The starting design was an 80-residue minibinder that laid its first two helices against an ABM domain-containing protein from Mesorhizobium. All structures and binding effects here came from computation, with nothing measured.

The target: MIGVLTFLRSQPDRLAQTIDALQNVIAPSLASPGCLAIQLHADPRDACRLMIYEQWLSKTDFDVNGALPQSQRFWQNRSDYLQEDIDIQFFELVADASREGAADIGPPAGNSQPIPRKQPPGRAEASEL

The starting binder: SSAEIKGMAEVIAFPGGNYTREELVEFLTKYLPYIKDDEIREELADEIIEVLENSEGLSDDEVVKKIAALLEKYEEKLAQ

A model of the two together, with the target as the first chain:
């Protein structure tokens, strides 16, 4: 089981369009085999700085979903929305503790343990854009 | 369609990706059913199997490159 953190920075005049385009990728991704959760966050000090937290059963499930045409549509065209390239970081699940009945509290962000990664983003060709 | 094959090629060919042969096979096996054209899917699967069966002595990177080249060939063929 893996956690995936994706950091994005929207162009200042494209924030609403960027969020809308991301939601159009997120919705079908949630229905994809092996997807457990996807949450989109914004930095409270800079609304154009976005973070996506994802949880998947496996890296393969993440890559399969990322390769699909509906995912690739945003990722291949992300320079139309973003002012810098994305940063994707992968983590293995070490412990899972969720508050029972807390509907409005998301998982703690930034519980990052950087794993040495050379894996391309399944949603994007980050280094080639 | 070619869009499905293009996405497949882009995921496996990313320069920072370090697919082992086993990870590559798992990805290919899970993704192939998304190729809607039965004839293309079966032809591509047969060619992938041939590459894998003849990969003794190749590094995992060499196998990934061979599969990526195969996918580009199919992507170009279908883009007409």
């Amino acid at each position: 089981m893996i956690g995936v953190l994706t950091f994005l920075r929207s162009q200042p005049d494209r924030l609403a369009q960027t969020i809308d385009a991301l939601q159009n990728v997120i919705a079908p991704s949630l229905a994809s085999p092996g997807c457990l959760a996807i949450q989109l966050h914004a930095d409270p000090r800079d609304a154009c700085r976005l973070m996506i937290y994802e949880q998947w059963l496996s890296k393969t499930d993440f890559d399969v979903n990322g390769a699909l045409p509906q995912s690739q549509r945003f990722w291949q065209n992300r320079s139309d929305y973003l002012q810098e390239d994305i940063d994707i970081q992968f983590f293995e699940l070490v412990a899972d503790a969720s508050r029972e009945g807390a509907a409005d509290i998301g998982p703690p962000a930034g519980n990052s343990q950087p794993i040495p990664r050379k894996q391309p983003p399944g949603r994007a060709e980050a280094s080639e854009l | 369609s070619s869009a499905e094959i293009k996405g497949m090629a882009e995921v496996i060919a990313f320069p920072g990706g370090n697919y082992t042969r086993e990870e590559l096979v798992e990805f290919l096996t899970k993704y192939l059913p998304y190729i809607k054209d039965d004839e293309i899917r079966e032809e591509l699967a047969d060619e992938i199997i041939e590459v894998l069966e003849n990969s003794e002595g190749l590094s995992d990177d060499e196998v990934v490159k061979k599969i990526a080249a195969l996918l580009e060939k199919y992507e170009e063929k279908l883009a007409q």

The binder's first helix covered target Asp63, Ala67, Pro69 and Gln76, and its second ran along Thr60, Asp61, Val64 and Leu68. Each candidate was built on, and compared with, the best design so far: the template. Unless I say otherwise, residues numbered above 55 belong to the target, and the rest to the binder.

The first candidate had alanine in place of Glu10, tyrosine in place of Phe14 and tyrosine in place of Glu26. Glu10 had grazed Gln72 and Gln76, Phe14 touched Ser127, and Glu26 hydrogen-bonded to Thr60. It ranked about the same, and the template stayed. Tyr14 found Ile88, while Tyr26 touched Thr60 without the hydrogen bond; gains and losses may have canceled.

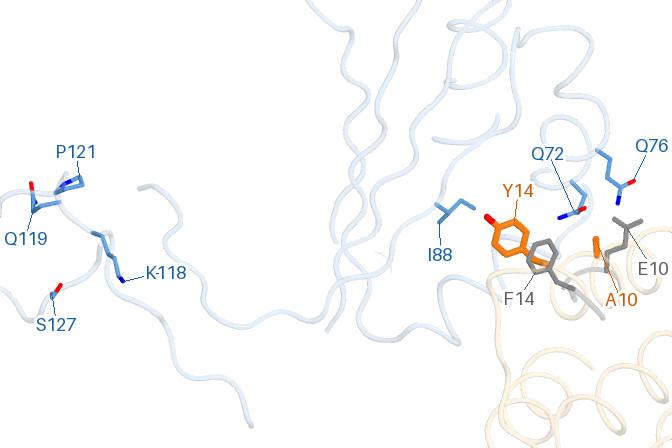
Tyr14 and Ala10 with target Gln72, Gln76, Ile88 and Ser127; old side chains are gray, new ones orange and target residues blue. Here and below, any dashes link polar atoms that lie close in one sampled model; the discussion ignores those that don't recur across predictions.

Next came histidine in place of Glu4, which lay against Pro69, and tryptophan in place of Tyr19, which hydrogen-bonded to Asp63. The calculation strongly disfavored the pair. No reliable pose emerged, perhaps because tryptophan lacks the hydroxyl suited to that carboxylate.

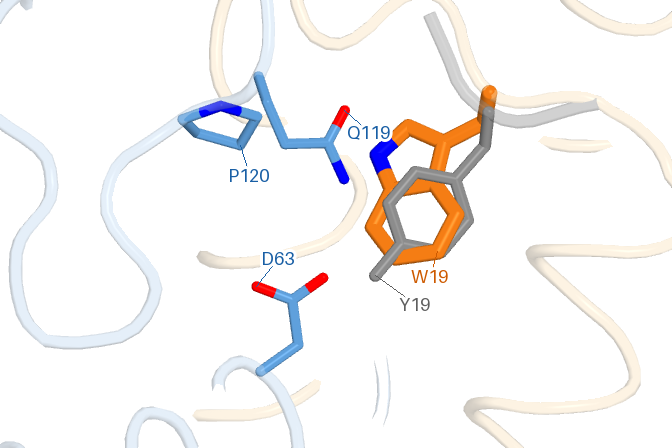
Tryptophan in place of Tyr19, overlaid on the earlier pose, with target Asp63.

Another candidate had glutamate in place of Ala3, arginine in place of Phe14 and methionine in place of Tyr31. Ala3 had touched Pro69 and Phe14 Ser127; Tyr31 covered Val64, Ala67 and Leu68, hydrogen-bonding to Ala67's backbone. This set was predicted to strengthen binding and became the template. In a shifted pose, Glu3 kept Pro69, Met31 covered Val64 and Ala67, and Arg14 formed a salt bridge with Asp63, despite positive Lys59 nearby. That bridge plausibly helped, though no substitution was isolated.

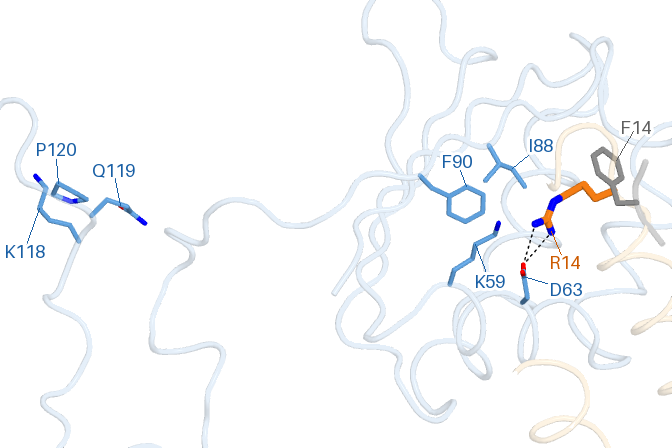
Arginine in place of Phe14, with target Lys59 and Asp63.

Then histidine went in place of Arg14, Asp63's partner, and glutamine in place of Tyr34, which covered Val64 and Leu68. By the model, binding was far less likely. His14 held no steady contact and Gln34 only brushed its neighbors, suggesting that both charge pairing and nonpolar cover had suffered.

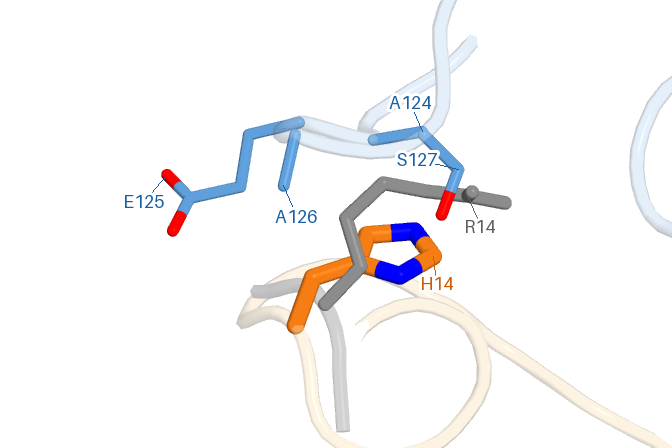
Histidine in place of Arg14, with target Ala124 through Ser127.

The following candidate had glutamate in place of that same Arg14 and arginine in place of Lys30, which engaged Thr60, Asp61 and Val64. It ranked worse. Arg30 kept the Asp61 salt bridge but lost the Thr60 hydrogen bond, and Glu14 found no lasting partner, possibly repelled by Asp63.

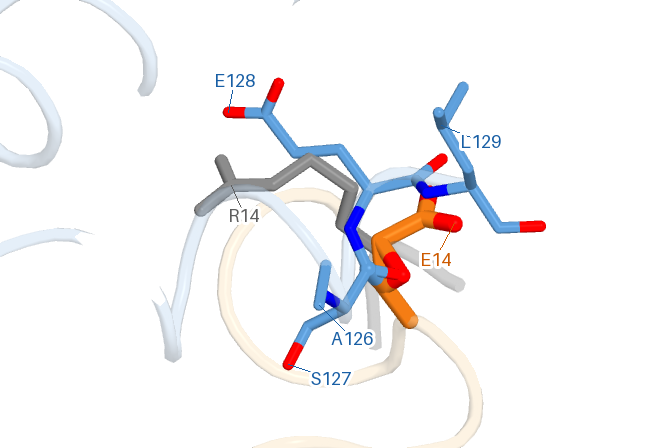
Glutamate in place of Arg14, with target Ala126 through Leu129.

Asparagine in place of Glu3 came with glutamine in place of Val11 and isoleucine in place of Phe27. Glu3 had touched Pro69, Val11 met Asp63 and Ala67, and Phe27 spanned Thr60 to Ala67. Predicted binding weakened sharply. The complex could not be placed confidently; a polar amide and a smaller side chain may have spoiled the central packing.

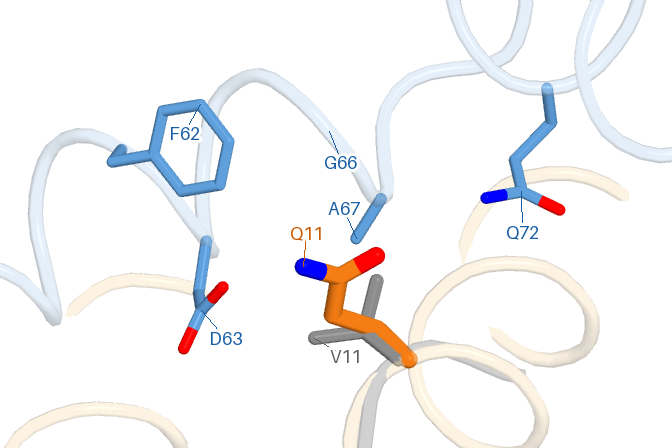
Glutamine in place of Val11, overlaid on the earlier pose, with target Asp63 and Ala67.

Next were arginine in place of Glu4, methionine in place of Glu10 and aspartate in place of Glu26, whose partners were Pro69, Gln72 and Thr60, respectively. The ranking hardly moved, so the template stood. Arg4 and Asp26 preserved those contacts and Met10 moved to Gln76, suggesting some tolerance at these sites.

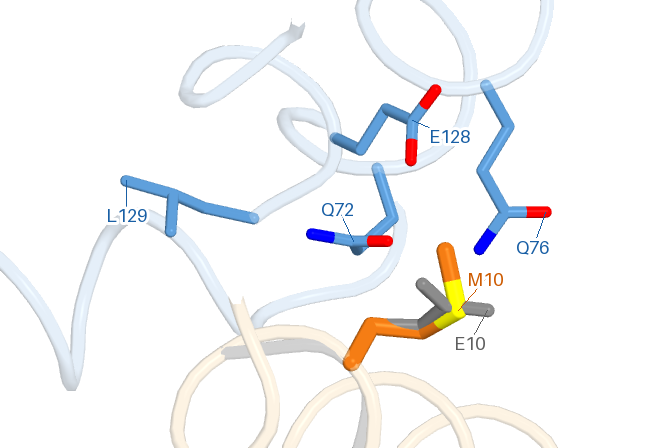
Methionine in place of Glu10, with target Gln72 and Gln76.

One candidate put tyrosine in place of both Glu23 and Phe27, and leucine in place of Tyr34. Glu23 had skimmed Lys59 and Thr60, Phe27 sat centrally, and Tyr34 covered Val64 and Leu68. It ranked far worse. No dependable pose remained to explain why, though an added hydroxyl might have crowded position 27.

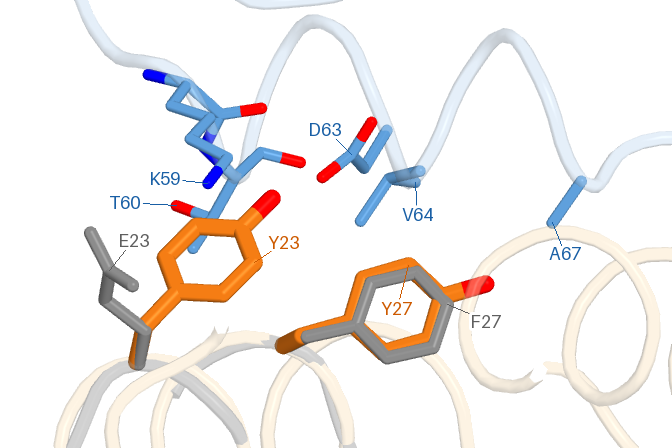
Tyrosines in place of Phe27 and Glu23, overlaid on the earlier pose, with target Lys59, Thr60, Asp63 and Val64.

Isoleucine in place of Glu4, against Pro69, was then paired with aspartate in place of Glu26, hydrogen-bonded to Thr60. The calculation favored this candidate, making it the template. Both contacts persisted, and Glu10 and Arg14 reached Trp75, although Lys30 lost its polar bonds. Asp26 had already appeared without a gain, hinting that nonpolar isoleucine suited the proline ring.

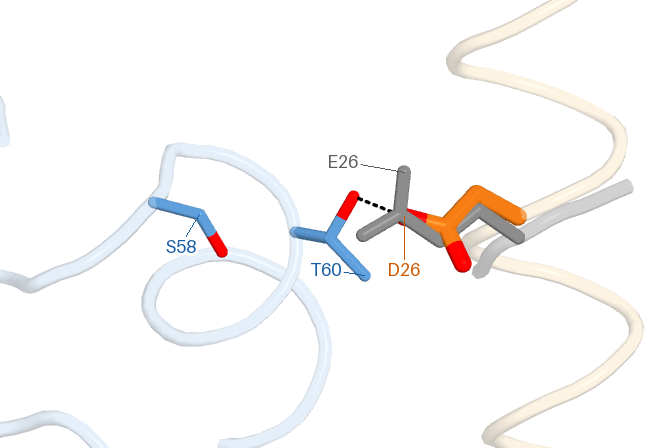
Aspartate in place of Glu26, with target Ser58 and Thr60.

Then came phenylalanine in place of Pro15, phenylalanine in place of Leu52 and lysine in place of the binder's Glu76, none of which had steadily touched the target. Together they were predicted to boost binding, and all were carried forward. Phe15 met Phe90, and Lys30 regained its Thr60 hydrogen bond. The aromatic pairing was the likeliest explanation, but the other substitutions, still out of contact, could have acted through the fold.

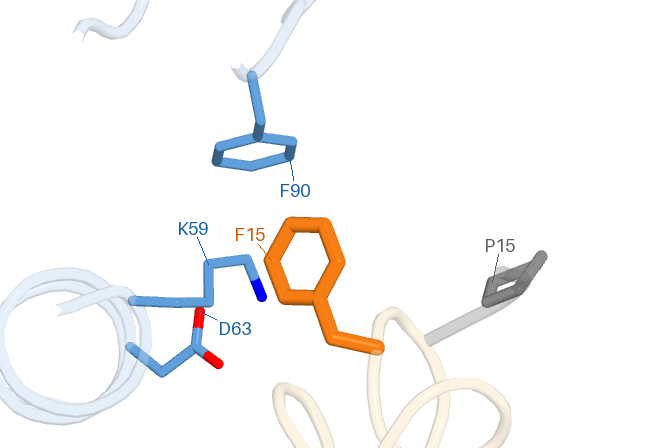
Phenylalanine in place of Pro15, with target Lys59, Asp63 and Phe90.

The next candidate had aspartate in place of Glu3, beside Pro69, and arginine in place of Met31, over Val64 and Ala67. The model judged it much less likely to bind. No credible pose was found, perhaps because a charge now faced a nonpolar patch.

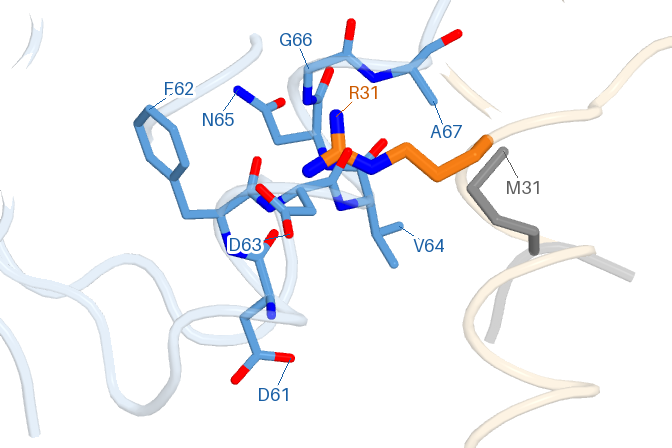
Arginine in place of Met31, overlaid on the earlier pose, with target Val64 and Ala67.

Arginine in place of Glu10 accompanied leucine in place of Lys30 and isoleucine in place of Tyr34. Glu10 had hydrogen-bonded to Gln72 and Trp75, Lys30 held Thr60 and Asp61, and Tyr34 touched Leu68. The calculation heavily disfavored them. The binder docked differently: Arg10 reached Asp61 and the target's Pro33, Leu30 met Ala67 and Gln72, and Ile34 lost contact. The original polar pairings had probably helped set its orientation.

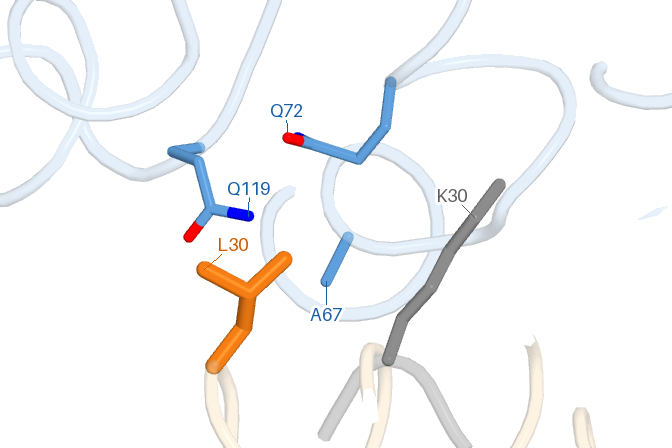
Leucine in place of Lys30, with target Ala67 and Gln72.

Methionine then went in place of both Gly7, which grazed Ala67 and Gln72, and Glu23, which touched Thr60. This was predicted to diminish binding greatly. Met7 pressed on Ala67 and Gln72, and Met23 on Lys59 and Thr60. The added contacts did not explain the drop, though crowding was possible.

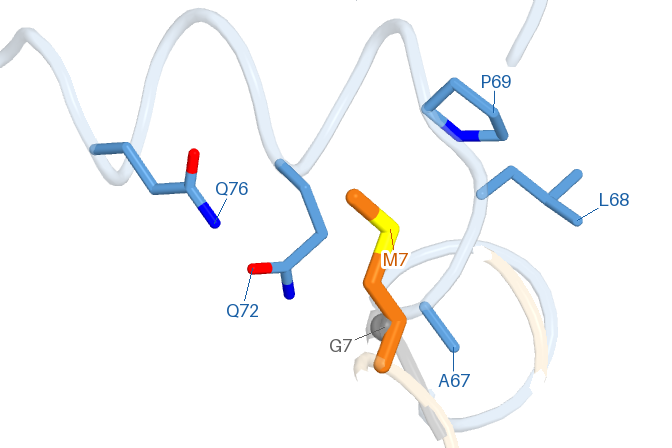
Methionine in place of Gly7, with target Ala67 and Gln72.

Another candidate revisited those sites, with valine in place of Gly7 and aspartate in place of Glu23, plus glutamine in place of Glu3, Pro69's neighbor. Its ranking was far worse. Val7 met Ala67 and Gln72, Gln3 and Asp23 made only glancing contacts, and the shifted binder lost Arg14's contact with Trp75 and Phe15's with Phe90. Bulk at position 7 may have displaced the helix.

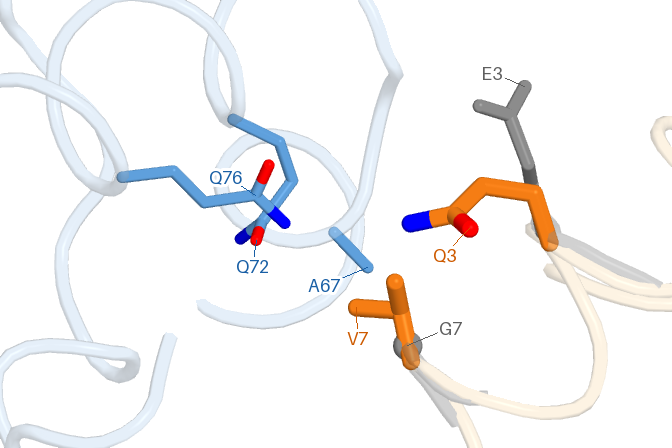
Valine in place of Gly7 and glutamine in place of Glu3, with target Ala67, Gln72 and Gln76.

Next were arginine in place of Glu3, tyrosine in place of Arg14 and leucine in place of Phe27. The old residues had touched Pro69, Trp75, and Asp63 and Val64, respectively. Binding was predicted to weaken substantially. Tyr14 and Leu27 kept those partners, but Arg3 approached Arg73, so repulsion may have contributed.

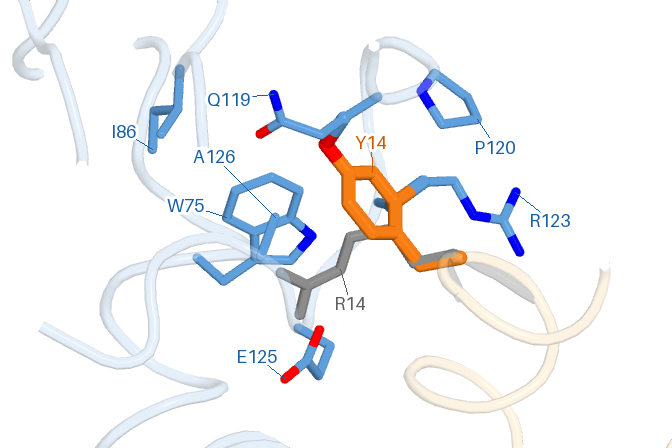
Tyrosine in place of Arg14, with target Trp75 and Ala126.

Tryptophan in place of Arg14 came with valine in place of Phe15 and alanine in place of Lys30, at the contacts with Trp75, Phe90, and Thr60 and Asp61, respectively. This candidate was less likely to bind, by the model. Trp14 spread across Gly66, Trp75 and Ile88, and Val15 kept Phe90. That packing apparently could not offset the polar bonds lost by Ala30 and Asp26.

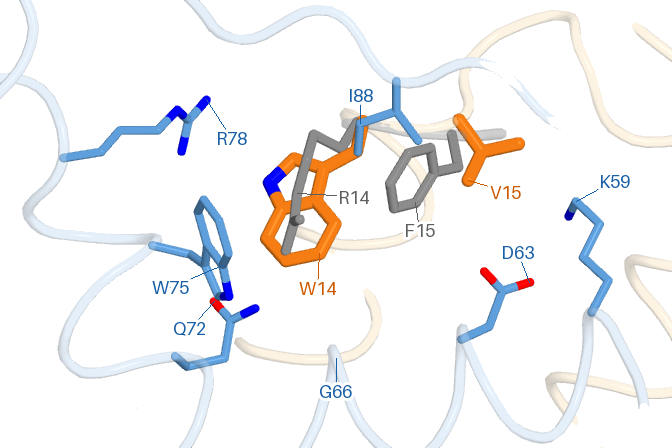
Tryptophan in place of Arg14 and valine in place of Phe15, with target Gly66, Trp75 and Ile88.

A further candidate had glutamine in place of Glu10, leucine in place of Phe15 and arginine in place of Tyr34. Glu10 had bonded to Gln72 and Trp75, Phe15 met Phe90, and Tyr34 met Leu68. It ranked much worse. Leu15 and Arg34 retained their partners, but Gln10 lost the hydrogen bonds. Since position 10 had tolerated earlier substitutions, the missing aromatic rings may have mattered more.

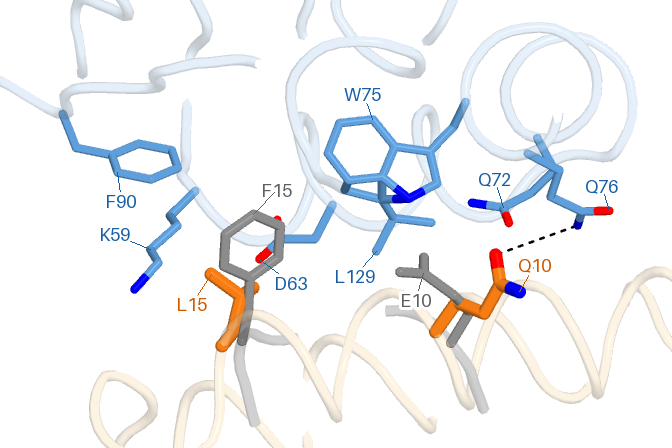
Leucine in place of Phe15 and glutamine in place of Glu10, with target Gln72, Trp75 and Phe90.

The best design carried Glu3, Ile4, Arg14, Phe15, Asp26, Met31, Phe52 and Lys76 as its substitutions. It ranked far better than the start, with a confidently predicted interface.

Its sequence: SSEIIKGMAEVIARFGGNYTREELVDFLTKMLPYIKDDEIREELADEIIEVFENSEGLSDDEVVKKIAALLEKYEKKLAQ

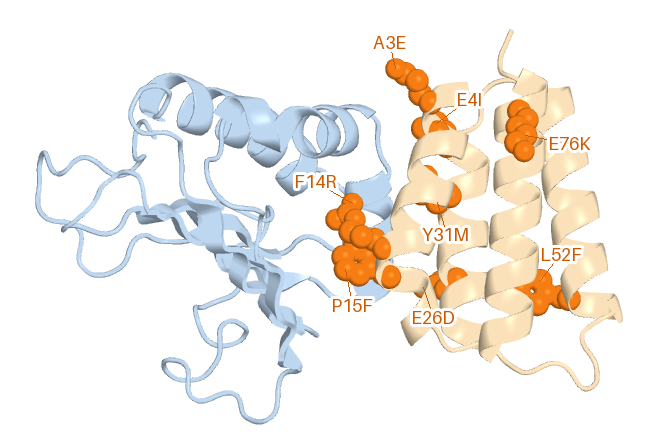
The final complex, with the target pale blue, the binder pale orange and substituted side chains as orange spheres.

So what did this target want? The predictions favored a largely nonpolar center: binder Val11, Phe27, Met31 and Tyr34 over target Asp63, Val64, Ala67 and Leu68. At the edges they favored Glu3 and Ile4 against Pro69, Arg14 against Trp75, and aromatic Phe15 against Phe90. Polar partners completed the fit: Tyr19 for Asp63, a short acid at 26 for Thr60, Lys30 for Thr60 and Asp61, and, less strictly, Glu10 for Gln72 and Trp75.

Because substitutions came in groups, the cautions remained inferences. The predictions argued against adding bulk at Gly7, putting polar or charged side chains at 11 or 31, replacing Phe27 or Tyr34, stripping the charge from Lys30, and bringing positive charge near target Arg73.